Interviewer: The starting design is a nanobody, numbered sequentially: QVQLQESGGGLVQPGGSLRLSCAASGFTYDEVNAYWVRQAPEKGLEWVSTIVIDVDIEYYADSVKGRFTVSRDNAKNTLYLQMNSLKPEDAAQYYCAKKGSDDSGREKTYRGQGTQVTVSS

Its target is the ribonuclease P protein component from Flavobacteriales: MQNFKYPKEEKLKKTNEIALLFEKGKWRTCENLRIILLKDKPSLPIESSKFGVSVSKRYFKKAVHRNRVKRLLRECYRLHKDLYKESFGEKTLAMLFWVSPEMPQKFQDVEVQFIRLCQSQKK

This is the structural model for those sequences.
């Protein structure tokens, strides 16, 4: 059965994990999506997989707009977690960003980019 | 040649404010992520804040959230750390840093010499 949840233990919140991610992580880009990822390795073990989302005030001045976009990003992860894990691995720290001032009109505008982002990693 | 130079440290009373600067050469802040770390005597490096250029977002350690603000001025190629409501536990040598590549393409972290912040009653 597919897991469509985004539980608290999968949320990237700890300060030290965020700091480590931005110091050691690697960026990937697809259209309006950018993701920074840090994969588990012996020299830098990751306890459990964590995923976070963010949207800059530069693109949307109002919090309600940023929160709407953040919800769309979380929904992509929630619905496509199996594809995400196949593409990026089982134990990662990651943060996904929407990097455009253009408000998505519907979920599918974001979802198609998320799927492409994931699929670009399989090669 | 990549160089980072911190300045603006000093002695301040608890509750006071300081603004640190980090002037850069050999790169521009609109091209790279940059961050502030600090080190108190006999302690390891502690991450303070990051400005993520690719997405223009700032992140802060819990211990400084709400009191510190990181920013940049691309015209002056300078990164800033505005520190308000300073506490004795904020006393440390402060460094700005960024990631890059050395001549062989390997990842390298660039850091300045630091600037000292002292908080005393």
């Amino acid at each position: 059965m597919q897991n469509f949840k985004y539980p608290k233990e999968e949320k990237l919140k700890k300060t030290n994990e965020i700091a480590l991610l931005f110091e050691k992580g690697k960026w990937r880009t697809c259209e309006n999506l950018r993701i920074i990822l840090l994969k588990d390795k012996p020299s830098l073990p990751i306890e459990s997989s964590k995923f976070g989302v963010s949207v800059s005030k530069r693109y949307f001045k109002k919090a309600v707009h940023r929160n709407r976009v953040k919800r769309l990003l979380r929904e992509c992860y929630r619905l496509h977690k199996d594809l995400y894990k196949e593409s990026f691995g089982e134990k990662t720290l990651a943060m996904l960003f929407w990097v455009s001032p253009e408000m998505p009109q519907k979920f599918q505008d974001v979802e198609v980019q998320f799927i492409r982002l994931c699929q670009s990693q399989k090669k | 040649q990549v160089q980072l130079q911190e300045s603006g440290g000093g002695l301040v009373q608890p509750g006071g404010s300081l603004r640190l600067s980090c002037a850069a050469s050999g790169f521009t802040y609109d091209e790279v992520n940059a961050y502030w770390v600090r080190q108190a005597p006999e302690k390891g490096l502690e991450w303070v804040s990051t400005i993520v250029i690719d997405v223009d977002i700032e992140y802060y350690a819990d211990s400084v959230k709400g009191r510190f603000t990181v920013s940049r001025d691309n015209a002056k190629n300078t990164l800033y750390l505005q520190m308000n409501s300073l506490k004795p536990e904020d006393a440390a040598q402060y460094y700005c840093a960024k990631k890059g590549s050395d001549d062989s393409g390997r990842e390298k972290t660039y850091r300045g010499q630091g600037t000292q912040v002292t908080v005393s009653s």

How does the nanobody sit?

Designer: It has no reliable placement. Every structure and change in binding here is computed rather than measured.

Interviewer: Each step builds on the best design so far. Is V55Y, in the binder's CDR2, stronger than the start?

Designer: No, it is predicted to be weaker. Neither valine nor the larger tyrosine gives a dependable pose, so contacts cannot say why.

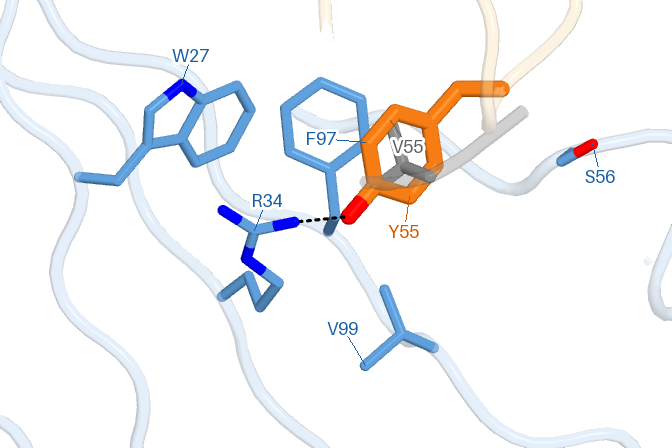
V55Y, with the old side chain gray, the new one orange, and target residues including Trp27 and Phe97 blue. Only one of the repeated predictions is pictured each time, with dashes for its possible hydrogen bonds; some don't hold up in repeat predictions, and the text doesn't count them.

Interviewer: How do D54K and I57L, in CDR2, affect the bound state?

Designer: They are predicted to destabilise it. One reverses a charge and the other reshapes a hydrophobic side chain, but the binder remains unplaced and the cause unclear.

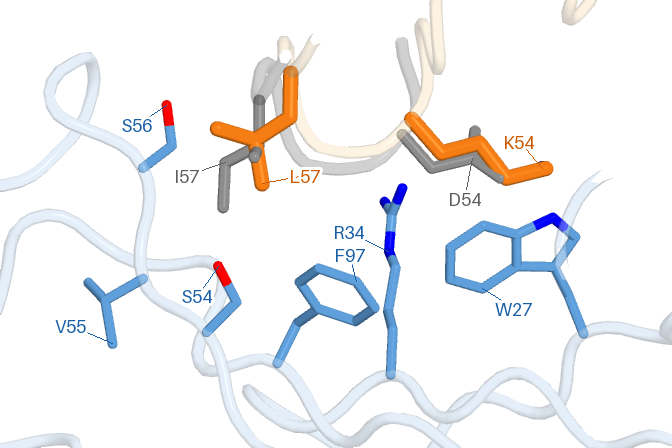
D54K and I57L with target Arg34, Ser56 and Phe97.

Interviewer: Rank V55F plus CDR3's K99N against the start.

Designer: The start is expected to bind more strongly, so it stays. Again there is no trustworthy interface to interpret.

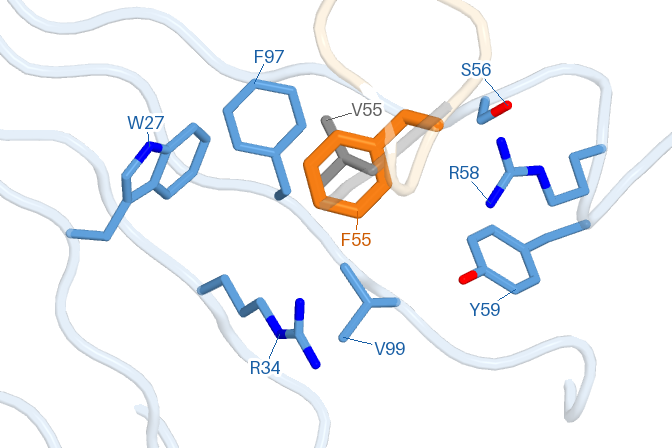
V55F with target Trp27, Tyr59 and Phe97.

Interviewer: True or false: V32L in CDR1, with D54E, changes binding very little.

Designer: False; predicted binding improves, and both are kept. A pose emerges, with binder Glu54 forming a salt bridge to target Arg34 and a hydrogen bond from its backbone to target Arg58. Binder Leu32 makes no consistent contact. Glutamate's longer reach may help, though the edits are not separated.

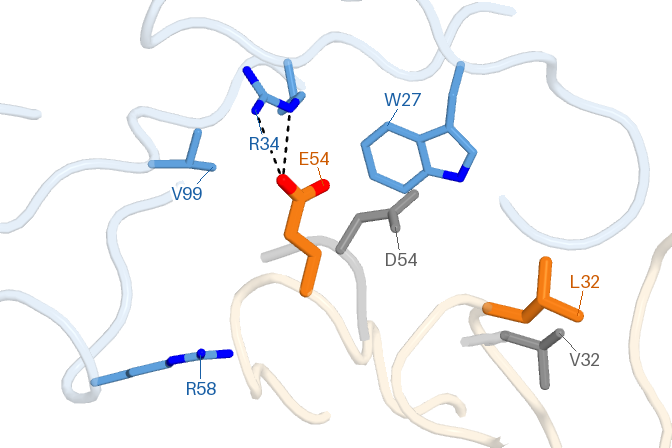
V32L and D54E with target Trp27, Arg34 and Arg58.

Interviewer: Is I57L with Y59K, both in CDR2, stronger than that design?

Designer: No, weaker in the prediction, and the pose becomes uncertain. Binder Ile57 had rested against target Ser56 and Phe97. Binder Tyr59 had covered target Ile18, Phe22 and Met95 and hydrogen-bonded to target Ser54. Lysine probably suits that greasy patch poorly.

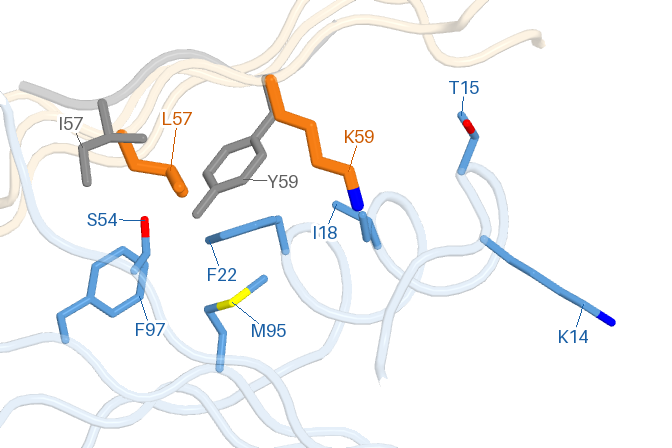
I57L and Y59K laid onto the earlier pose, with target Ile18, Phe22 and Phe97.

Interviewer: What does E107Q, in CDR3, do to the bound state?

Designer: It greatly stabilises the modelled complex and is carried forward. Binder Glu107 lay against target Lys26. Glutamine keeps that contact, adds target Trp27 and hydrogen-bonds to its backbone, plausibly because an amide can donate a hydrogen bond where a carboxylate cannot. Binder Tyr35 also gains contact with target Glu23.

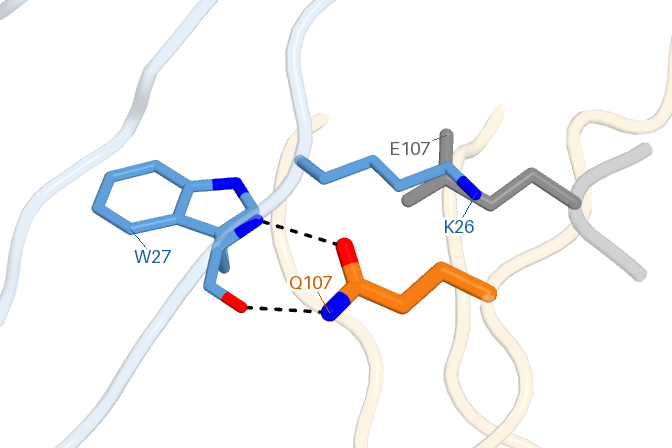
E107Q with target Lys26 and Trp27, the old binder laid onto the new pose.

Interviewer: Which binds more strongly, E54W with Y59F or the best design so far?

Designer: The best design so far, by a wide predicted margin. The variant has no settled placement. Tryptophan cannot replace the salt bridge to target Arg34, and phenylalanine lacks binder Tyr59's hydroxyl; either loss could matter.

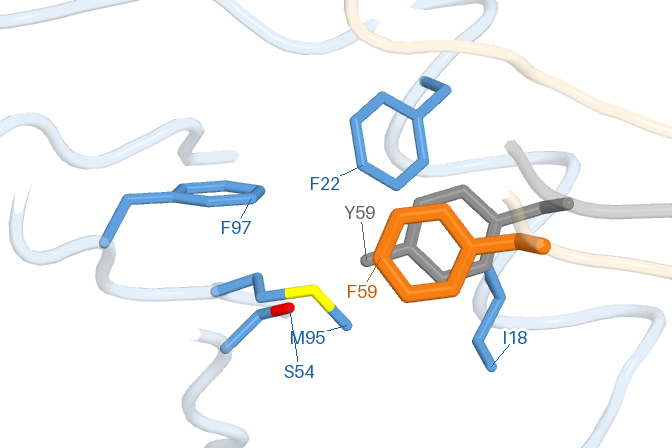
Y59F with target Ile18, Phe22 and Met95.

Interviewer: True or false: V52K with E54V, in CDR2, makes little difference.

Designer: False; predicted binding deteriorates sharply, leaving no reliable pose. Binder Val52 had nestled against target Phe22, Trp27 and Phe97. Placing a charge among those rings while removing the acidic partner of target Arg34 may be doubly costly.

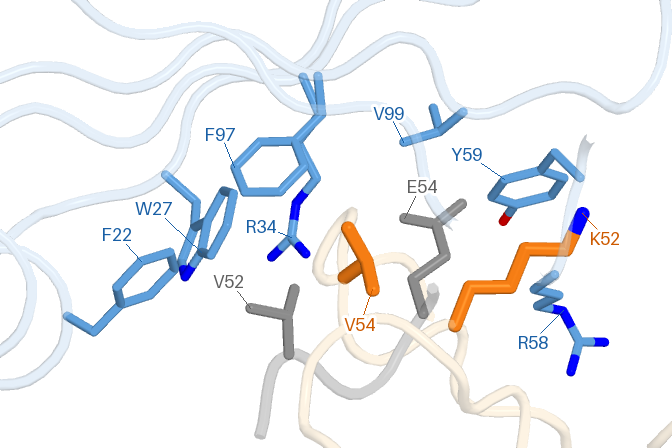
V52K and E54V with target Phe22, Trp27, Arg34 and Phe97.

Interviewer: Does N33L, in CDR1, make a stronger binder?

Designer: No, it is predicted to be far weaker. Binder Asn33 hydrogen-bonds to target Trp27 and the backbone of target Phe22. Leucine touches both residues but makes neither bond. Contacts gained by binder Glu54 and Lys99 do not compensate, suggesting this spot needs a polar side chain.

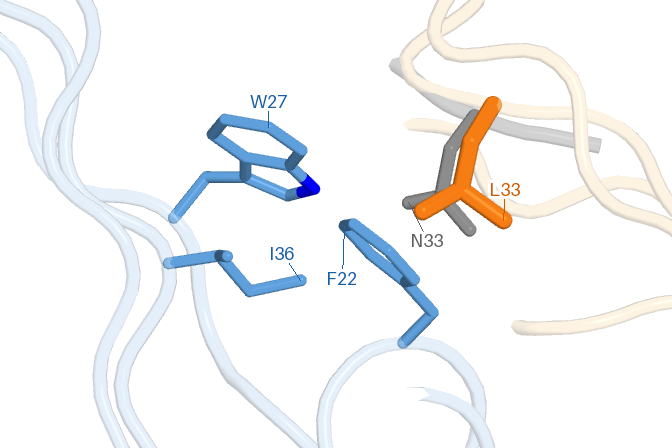
N33L with target Phe22, Trp27 and Ile36.

Interviewer: How would you characterise L32F with Y59V?

Designer: The computed complex is strongly destabilised, and its geometry is uncertain. Binder Leu32 by now leans on target Trp27, where phenylalanine may be too bulky. Valine may also be too short to cover the patch under binder Tyr59.

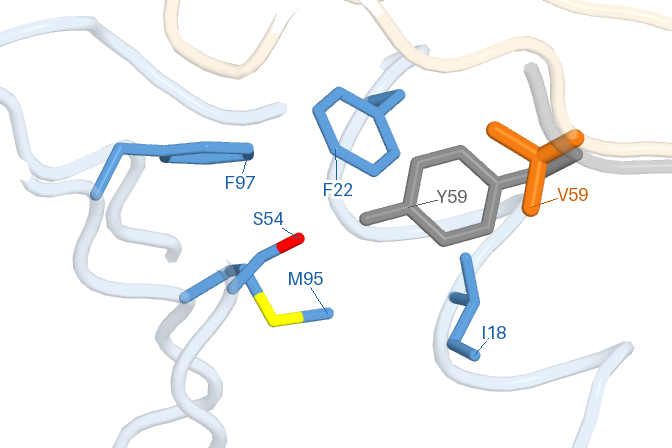
Y59V laid onto the earlier pose, with target Ile18, Phe22 and Met95.

Interviewer: Rank CDR1's Y35H plus V55A against the best design so far.

Designer: They look equivalent in predicted binding, so neither edit is kept. Binder His35 trades target Glu23 for packing and a backbone hydrogen bond at target Phe22. Binder Ala55 retains target Ser56 and Phe97 but loses target Tyr59 and Val99, while binder Asp56 reaches target Arg58. Gains and losses may cancel.

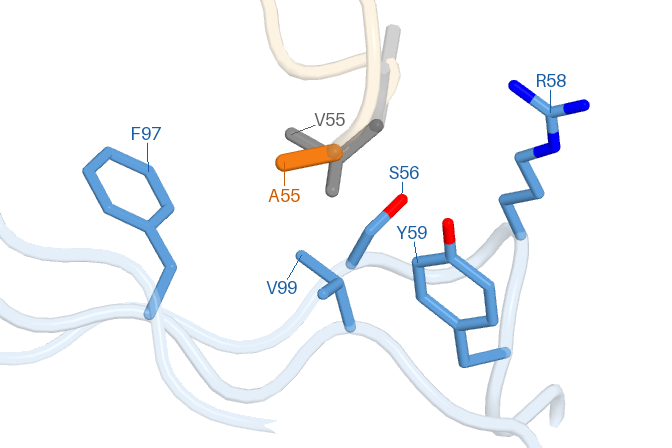
V55A with target Ser56, Tyr59, Phe97 and Val99.

Interviewer: True or false: I57T with E58T, in CDR2, leaves binding much the same.

Designer: False; predicted binding improves, and both are kept. Binder Thr57 gives up isoleucine's packing and only grazes target Ser54 and Ser56, while position 58 has no lasting contact before or after. The benefit may be indirect: binder Asp56 gains a salt bridge to target Arg58, binder Val55 settles against target Ser56, and binder Gln107's backbone hydrogen-bonds to target Lys26.

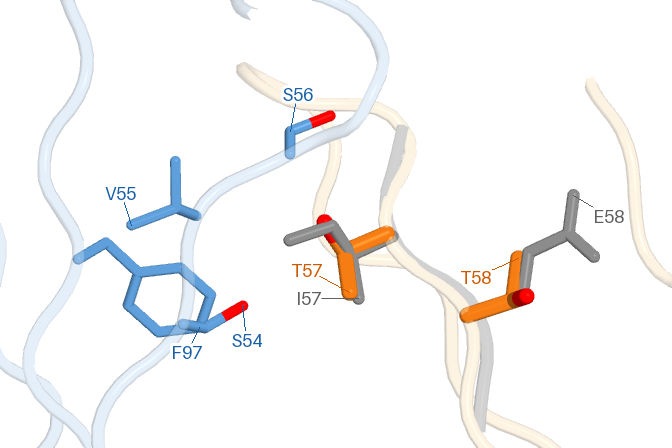
I57T and E58T with target Ser54, Ser56 and Phe97.

Interviewer: Is V55E with D56I stronger than that?

Designer: No, it is expected to be weaker. Binder Glu55 takes over target Arg34 but loses target Tyr59. Binder Ile56 cannot keep the salt bridge to target Arg58, and binder Glu54 switches to it, leaving target Arg34 and Val99. The reshuffled pairing seems a poorer fit.

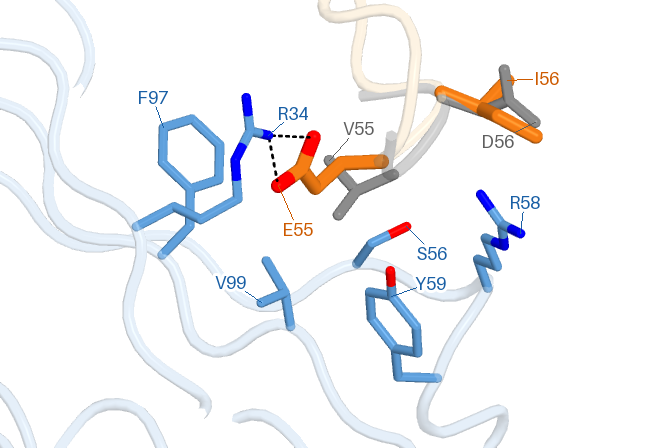
V55E and D56I with target Arg34, Arg58 and Tyr59.

Interviewer: How does D56E alone affect the bound state?

Designer: Its predicted stability is about the same, so aspartate stays. Glutamate keeps the salt bridge to target Arg58 and adds some packing there, suggesting that charge matters more than length.

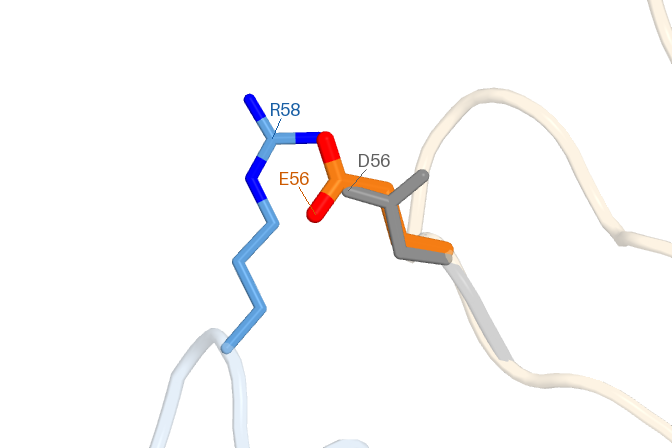
D56E with target Arg58.

Interviewer: Which binds more strongly, L32Y with T57Y or the best design so far?

Designer: The best design so far is predicted to be much stronger. Binder Tyr57 reaches target Phe22, Ser54, Met95 and Phe97, but the pose shifts. Binder Tyr32 loses leucine's hold on target Trp27, binder Asn33 loses its hydrogen bonds, and binder Tyr35 leaves target Glu23. New contacts, here and elsewhere in CDR2, apparently cannot repay that.

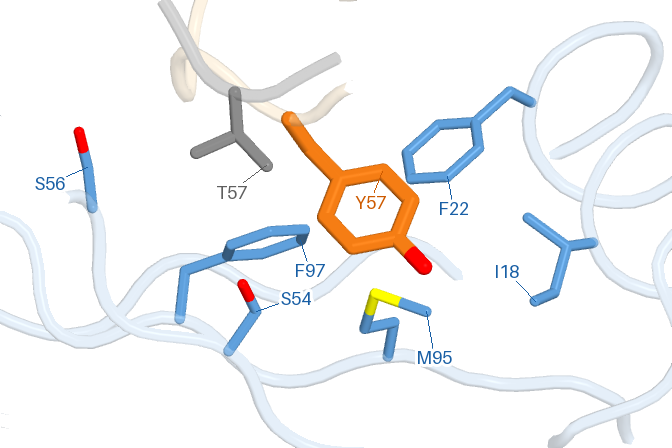
T57Y with target Phe22, Ser54, Met95 and Phe97.

Interviewer: True or false: T57V with Y59L changes little.

Designer: False; computed binding falls steeply, and the binder cannot be placed reliably. Leucine is hydrophobic but may not match tyrosine's broad ring against target Ile18, Phe22 and Met95. The loss of threonine's hydroxyl could contribute too.

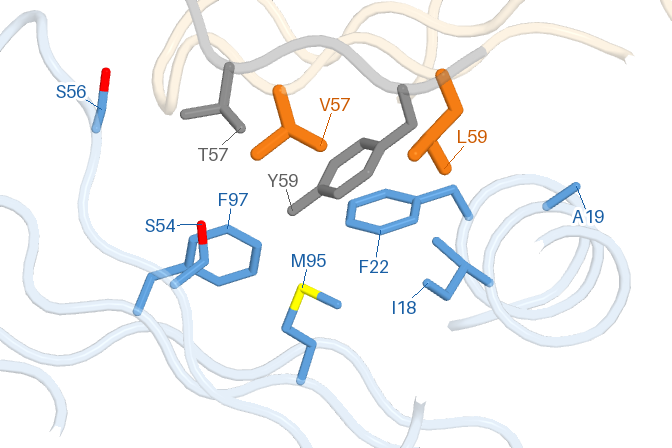
T57V and Y59L with target Ile18, Phe22, Ser56 and Met95.

Interviewer: Is the D30Y variant, in CDR1, stronger?

Designer: No, it is predicted to be equivalent and is not kept. Neither side chain engages the target consistently. Binder Gln107's backbone bond to target Lys26 disappears, with no evident cost.

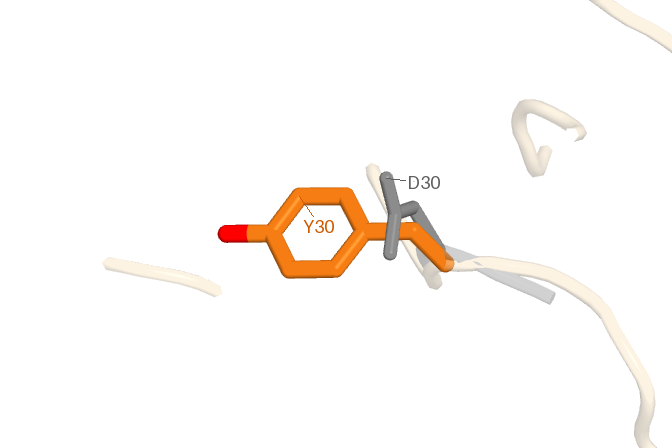
D30Y, with no target residue close enough to be drawn.

Interviewer: Which design is best overall?

Designer: The one carrying V32L, D54E, I57T, E58T and E107Q. It has a confidently modelled interface and is predicted to bind far better than the start.

Its sequence is: QVQLQESGGGLVQPGGSLRLSCAASGFTYDELNAYWVRQAPEKGLEWVSTIVIEVDTTYYADSVKGRFTVSRDNAKNTLYLQMNSLKPEDAAQYYCAKKGSDDSGRQKTYRGQGTQVTVSS

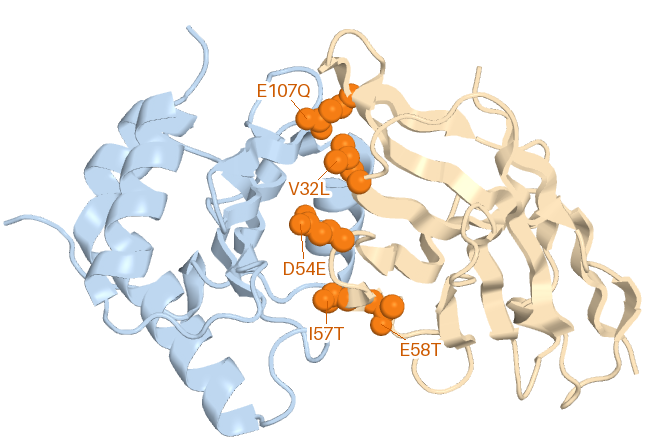
The final complex, with the target pale blue, the binder pale orange and side chains that differ from the start as orange spheres.

Interviewer: What does this target want from a binder?

Designer: The predictions favor a hydrophobic centre with well-placed polar partners. Compact binder Val52 meets target Phe22, Trp27 and Phe97, binder Val55 meets target Tyr59, Phe97 and Val99, and aromatic binder Tyr59 covers target Ile18, Phe22 and Met95. Binder Tyr35, Trp47, Thr50 and Lys99 add contacts along the target's helix, and binder Leu32 rests on target Trp27.

They also favor amides at binder positions 33 and 107, hydrogen-bonding to the target's backbone; single edits support both. Acids at binder 54 and 56 suit target Arg34 and Arg58, and threonines at binder 57 and 58 are favored as a pair.

They argue against a hydrophobic replacement for binder Asn33, charge at 52 or 55, a large ring at 55 or 57, and giving up binder Glu54 or Tyr59. Most of those warnings come from paired edits, so each position's share remains an inference.